Q: The target is a tail protein from Gammaproteobacteria, and the binder is an 89-residue minibinder.
Target sequence: MNQLKALTSYLLERKLVPAEQLHAGAQQLDLQLAWTQTELGLHMGNLRYRALFDLDDYSGHPGRLMALAGSWLEAKDPGRHLFALPAPTLTVKQKVPGSDLLDVSLALEFVEPLYLTEDAAGEIEVFGKTWSFQPHDLWVAEQGDVVVQGSTLP
Starting binder, the first parent: SEPARIVIATIQKQMFERDQFIEMLEEKVREGGMSAAEAAALQEKVVGVIEKKLEEALQEYRENGADTEEVAERVRRINREMLAEVRAI
Every structure and binding effect discussed here is a model's prediction, not a laboratory finding. The first variant combines A4L and F16E, both on the binder's helix 1. In the parent, A4 has no steady target contact, while F16 packs against the target's N46, F83, V111 and P113. I'd be much obliged if you could tell me whether this pair is predicted to improve the binder's affinity.

A: No, predicted affinity drops, and by a large margin, so the parent stays. The model finds no reliable placement for L4 or E16, so their new contacts can't be read. A likely reason is that E16 brings a negative charge to a mostly nonpolar patch that had held an aromatic ring, though A4L changes at the same time.

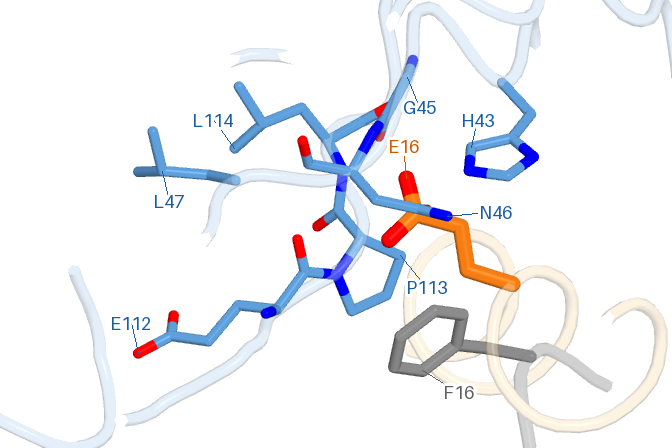
F16E, with the old side chain gray, the new one orange and target residues, including N46, P113 and E112, blue. Only one of the repeated predictions is pictured each time, with dashes for its possible hydrogen bonds; only those that persist from model to model count as bonds in the text.

Q: The next variant carries K13D, F16Y and F21L, all on helix 1. K13 hydrogen-bonds to the backbone of the target's K76, F16 fills the patch just described, and F21 packs on L82. Describe the predicted binding consequence.

A: Decline. The predicted loss is plain, and the parent is kept. The binder settles in a different pose: D13 packs on T38, L40 and Y115 and hydrogen-bonds to Y115, Y16 meets only Y115, and L21 has no steady contact. The tyrosine's added hydroxyl may suit the nonpolar patch poorly, but three replacements share this result.

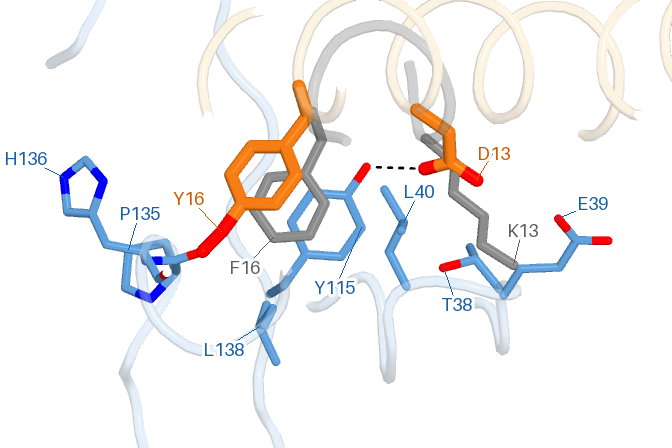
F16Y and K13D, with the old binder laid onto the new pose, near the target's L40, Y115 and H136.

Q: Now Q12R, F16Q and L83I together. On helix 1, Q12 hydrogen-bonds to the backbone of the target's L40 and packs on Y115, and F16 sits as before. On helix 3, L83 packs on P78, G79, H81 and L82. Does this variant weaken predicted binding?

A: Yes, it does, and heavily; the parent is unchanged. None of the three new side chains has a trustworthy position. Q16 probably costs nonpolar contact, since its polar amide replaces a ring against F83, V111 and P113. How much R12 or I83 adds can't be told.

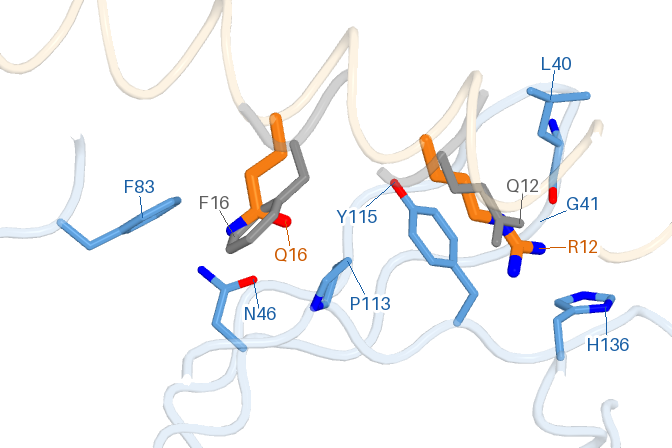
Q12R and F16Q, laid onto the parent's pose, near the target's L40, F83, P113 and Y115.

Q: Take F16Y again, this time with R87L. F16 still packs on N46, F83, V111 and P113, and R87, on helix 3, forms a salt bridge with the target's E74. I'd be much obliged if you could tell me whether the two are predicted to improve affinity.

A: No, predicted affinity drops, plainly though not drastically, and the parent remains. The new contacts of Y16 and L87 are too uncertain to describe. One likely cost is the salt bridge, because uncharged leucine can't pair with E74; the share owed to Y16 is unknown.

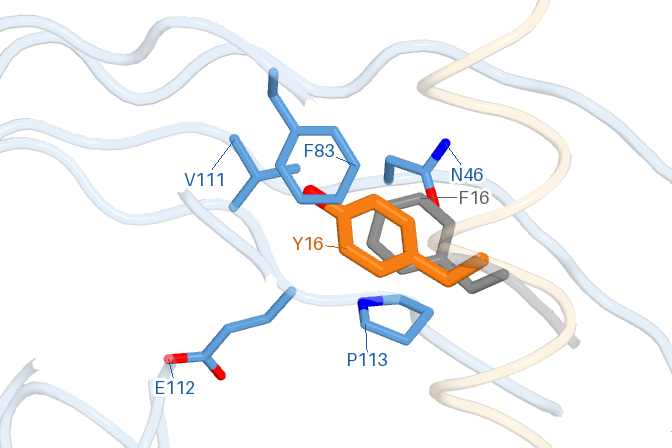
F16Y, beside the target's N46, F83, V111, E112 and P113.

Q: The next variant has K13P, L83K and R87E. K13 hydrogen-bonds to K76's backbone, L83 packs on P78, G79, H81 and L82, and R87 pairs with E74. What is the predicted consequence for binding?

A: Decline. It is a large one, and the parent holds. The model can't place P13, K83 or E87 with confidence. A plausible factor is that R87E turns an attraction to E74 into a meeting of like charges, but the other two replacements could matter as much.

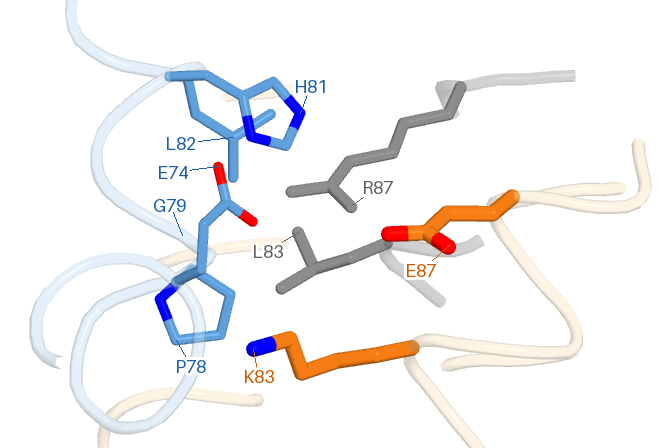
L83K and R87E, laid onto the parent's pose, near the target's E74, P78, H81 and L82.

Q: Next come Q12E, E17N and E69D. Q12 hydrogen-bonds to L40's backbone and packs on Y115. E17, on helix 1, packs on L82 but lies close to D77, a like charge. E69, on helix 3, has no steady target contact. Does this variant weaken predicted binding?

A: Yes, it does, by a wide margin, and the parent is retained. No dependable contacts emerge for E12, N17 or D69. The old contacts don't explain the size of the loss: E17N even removes a negative charge near D77, which might have been expected to help.

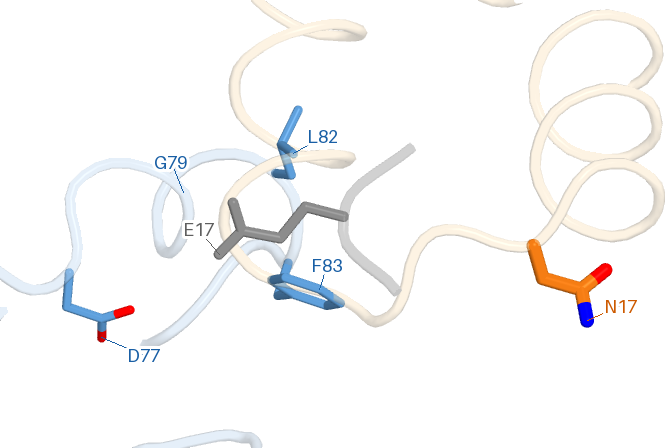
E17N, laid onto the parent's pose, near the target's D77, G79, L82 and F83.

Q: Now A9N, E17D and R76N. A9, on helix 1, packs on the target's H136 and L138; E17 is as described; R76, on helix 3, only grazes E142. I'd be much obliged if you could tell me whether this variant is predicted to improve affinity.

A: No, predicted affinity drops sharply, and the parent stands. The positions of N9, D17 and N76 are all unresolved. Nothing in the contacts clearly accounts for so large a fall, since E17D keeps its charge and R76 had little to lose.

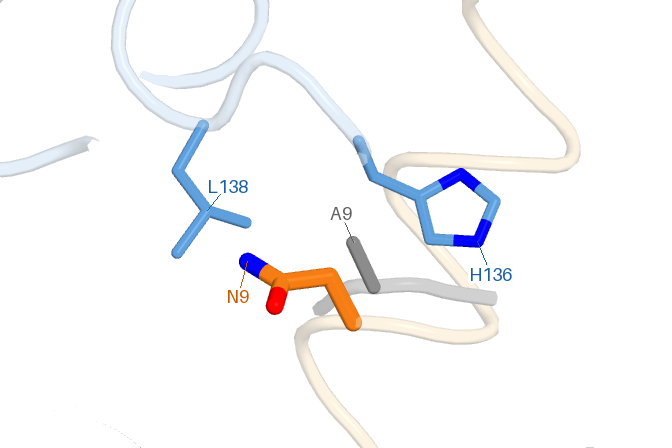
A9N, laid onto the parent's pose, beside the target's H136 and L138.

Q: The following variant pairs F16D with E69D. F16 covers N46, F83, V111 and P113, while E69 touches nothing steadily. Describe the predicted binding consequence.

A: Decline. The drop is again large, so the parent carries on. Neither D16 nor D69 gets a pose worth reading. The likelier culprit is D16, which would set a small, charged group against a mostly nonpolar patch, although the pair isn't tested separately.

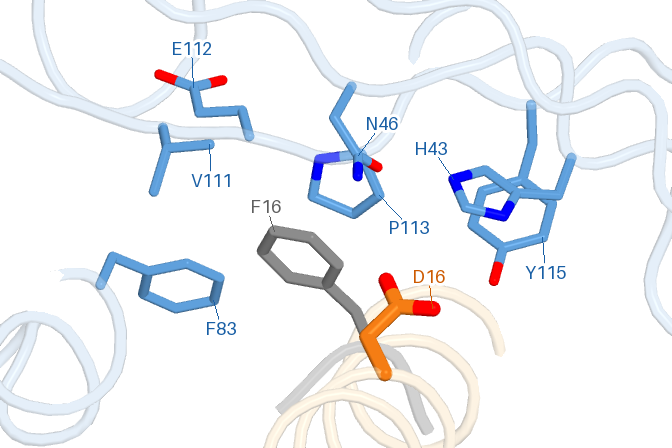
F16D, laid onto the parent's pose, near the target's N46, F83, V111 and P113.

Q: Consider E17K with Y61Q. E17 packs on L82 near the like charge of D77, and Y61, on helix 2, has no steady contact with the target. Does the pair weaken predicted binding?

A: Yes, it does, severely, and the parent is kept. Where K17 and Q61 end up is unclear. Charge alone would suggest the opposite result, as a lysine near D77 should attract it, so the contacts leave this outcome unexplained.

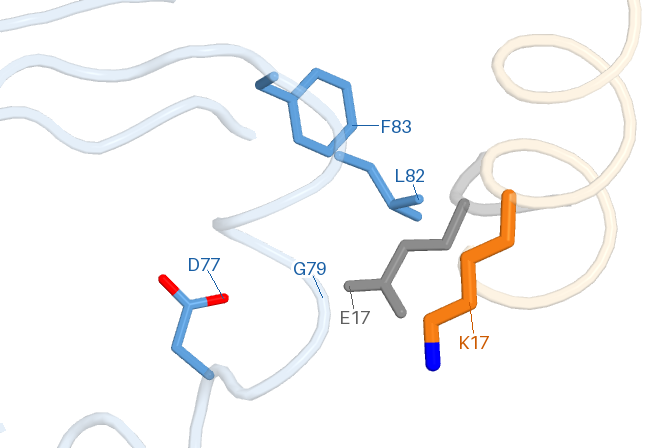
E17K, laid onto the parent's pose, near the target's D77, G79, L82 and F83.

Q: Next, I11W, F16T and Y61H. I11, on helix 1, packs on the target's L40; F16 fills its usual patch; Y61 makes no steady contact. I'd be much obliged if you could tell me whether they are predicted to improve affinity.

A: No, predicted affinity falls a long way, and the parent is unchanged. All three new side chains lack a firm placement. T16 is smaller and more polar than phenylalanine, so it probably fills the patch less well, but the bulkier W11 may also contribute.

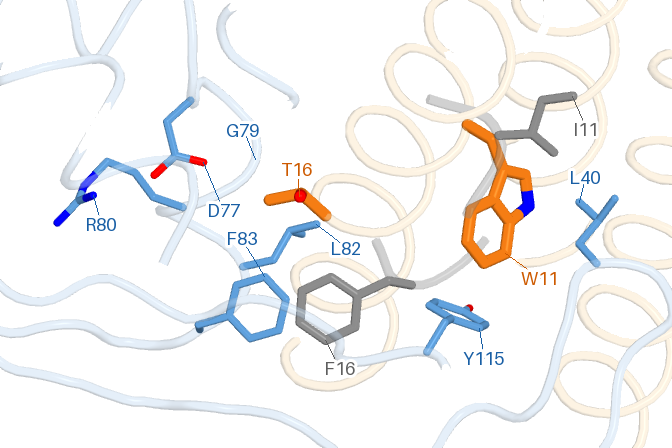
F16T and I11W, laid onto the parent's pose, near the target's L40, L82, F83 and Y115.

Q: Now Q12L with L58K. Q12's side chain hydrogen-bonds to L40's backbone and packs on Y115, and L58, on helix 2, packs on L40. What is the predicted binding consequence?

A: Decline. The predicted loss is large, and the parent remains. No contact of L12 or K58 can be stated reliably. A possible reason is that leucine's side chain can't replace the hydrogen bond Q12 made, though K58 also puts a charge where a nonpolar residue met L40.

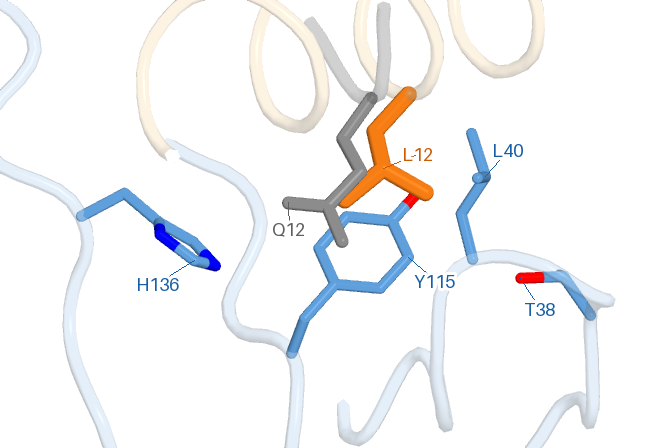
Q12L, laid onto the parent's pose, near the target's T38, L40, Y115 and H136.

Q: The next variant has P3K, on helix 1, and E69R, on helix 3. Neither P3 nor E69 has a steady target contact. Does this variant weaken predicted binding?

A: No, predicted binding looks unaffected, and with no gain the parent stays. K3 and R69 make no steady contact either. That probably explains the result: even a reversed charge at position 69 has no close partner on the target.

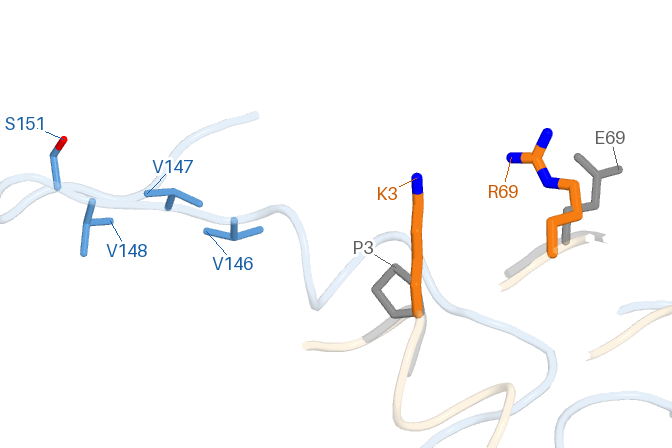
E69R and P3K, with the target's V146, V147, V148 and S151.

Q: Now A9S, E17T and L58F. A9 packs on H136 and L138, E17 on L82 near D77, and L58 on L40. I'd be much obliged if you could tell me whether this variant is predicted to improve affinity.

A: No, predicted affinity is steady, and the parent is retained. The pose shifts. S9 loses its contacts, T17 merely brushes L82 and F83, and F58 packs on E39 and L40. Elsewhere, M15 gains Y115 and Y61 gains L40, while Q20 loses its hydrogen bond and packing at L82, and L83 loses G79. These gains and losses may roughly cancel.

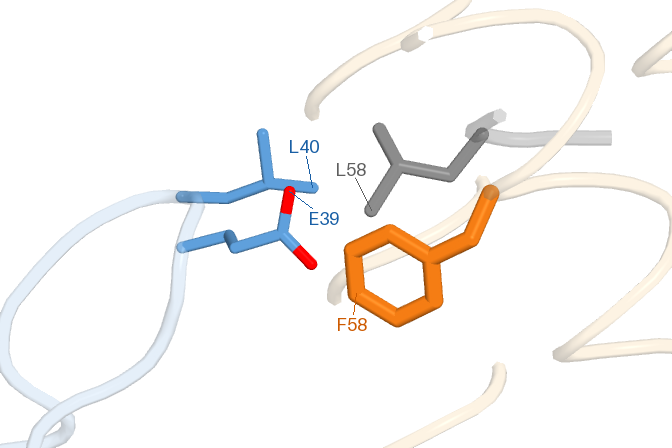
L58F, with the old binder laid onto the new pose, beside the target's E39 and L40.

Q: The next variant combines Q20M and Y61R. Q20, on helix 1, hydrogen-bonds to the backbone of L82 and packs on L82 and F83; Y61 has no steady contact. Describe the predicted binding consequence.

A: Improvement. The predicted gain is plain, and this variant becomes the new parent. The pose shifts; M20 still packs on L82 and F83 without the hydrogen bond, and R61 lightly touches L40. Methionine's nonpolar side chain probably suits L82 and F83, but R61's part can't be separated.

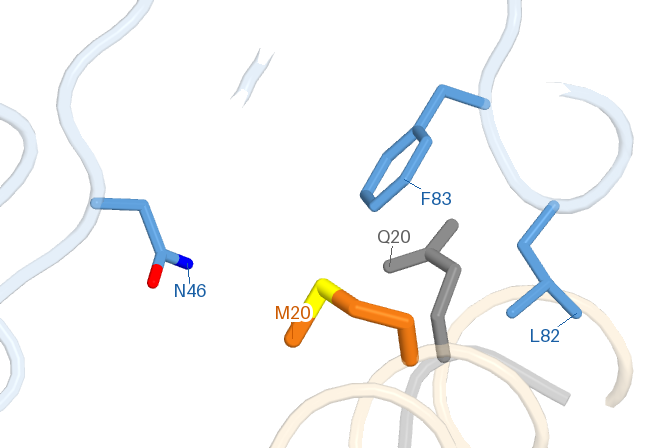
Q20M, near the target's N46, L82 and F83.

Q: On that parent, take A9N, K13R and F16L. In its shifted pose, A9 and K13 have no steady contact, and F16 packs on N46, F83 and P113. Does this variant weaken predicted binding?

A: No, it is predicted to strengthen it, by a large margin, and it becomes the parent. R13 forms a salt bridge with D77, L16 packs on N46, F83, V111, E112 and P113, and N9 touches nothing steadily. As the pose shifts, Q12 gains L40 but its backbone loses a hydrogen bond to Y115, E17 trades L82 for G79, and M20 trades L82 for V111. Opposite charges at R13 and D77 offer one likely reason, with L16's wider nonpolar contact another candidate; the variant doesn't divide the credit.

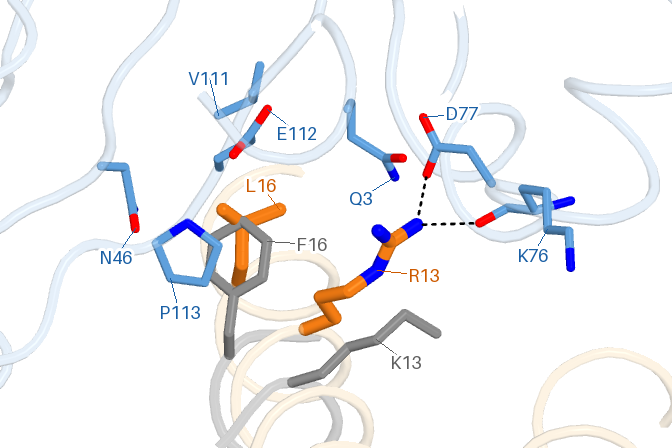
F16L and K13R, near the target's D77, N46, V111, E112 and P113.

Q: Now Q12R, L16I and F21L on the newest parent. Q12 packs on L40 and Y115, L16 on N46, F83, V111, E112 and P113, and F21 just grazes L82 and F83. I'd be much obliged if you could tell me whether they are predicted to improve affinity.

A: No, predicted affinity is steady, so the parent stays. R12 keeps L40 and Y115 and adds a hydrogen bond to L40's backbone, I16 loses V111 and E112, and L21 packs on L82. With the shift, I8 and M15 gain L40 and E17 gains L82, but M20 loses V111, M24 loses F83 and V86 loses L82. The trades probably balance.

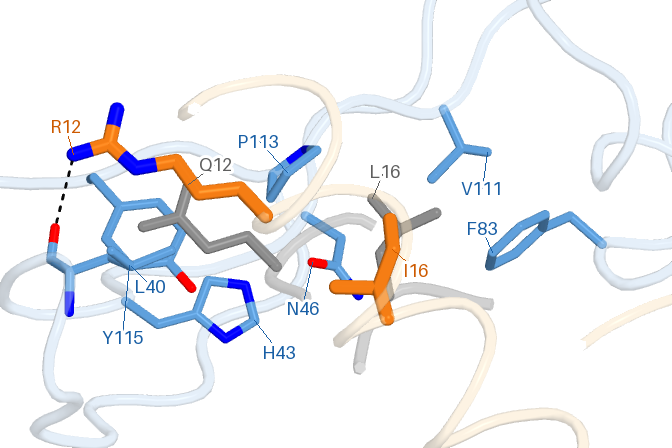
L16I and Q12R, near the target's L40, N46, F83, V111 and Y115.

Q: Which design is predicted to be best overall, and what is its sequence?

A: It is the parent carrying Q20M, Y61R, A9N, K13R and F16L, predicted to bind far better than the starting design.
Final sequence: SEPARIVINTIQRQMLERDMFIEMLEEKVREGGMSAAEAAALQEKVVGVIEKKLEEALQERRENGADTEEVAERVRRINREMLAEVRAI

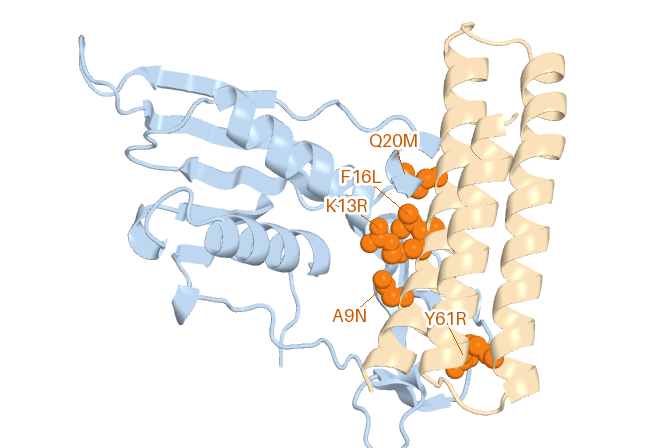
The whole final complex, target pale blue and binder pale orange, with side chains that differ from the start as orange spheres.

Q: What, then, does this target want from a binder?

A: The predictions favor a nonpolar helix 1 face against F83, V111 and P113. Position 16 is central: leucine is in the best design and isoleucine holds level in company, while both tyrosine variants decline and those with E, D, Q or T fall far, always alongside other replacements. M20 and M24 extend this face, and L83 and V86 cover P78 and L82; variants with K or I at 83 fare badly, though never alone.

Near L40, position 58 favors a nonpolar side chain: L and F are both tolerated, and K appears only in a large decline. Position 12 is less certain, since R is in one steep loss and one level result.

Charge should be matched to the target's acids. R13 pairs with D77 and R62 with E39, a contact no variant tests. R87 meets E74 at the start, and losing that positive charge accompanies declines, but the final interface doesn't show the pair. Position 17 has no clear rule. The main things to avoid are charged or strongly polar side chains at 16, and a negative charge facing E74.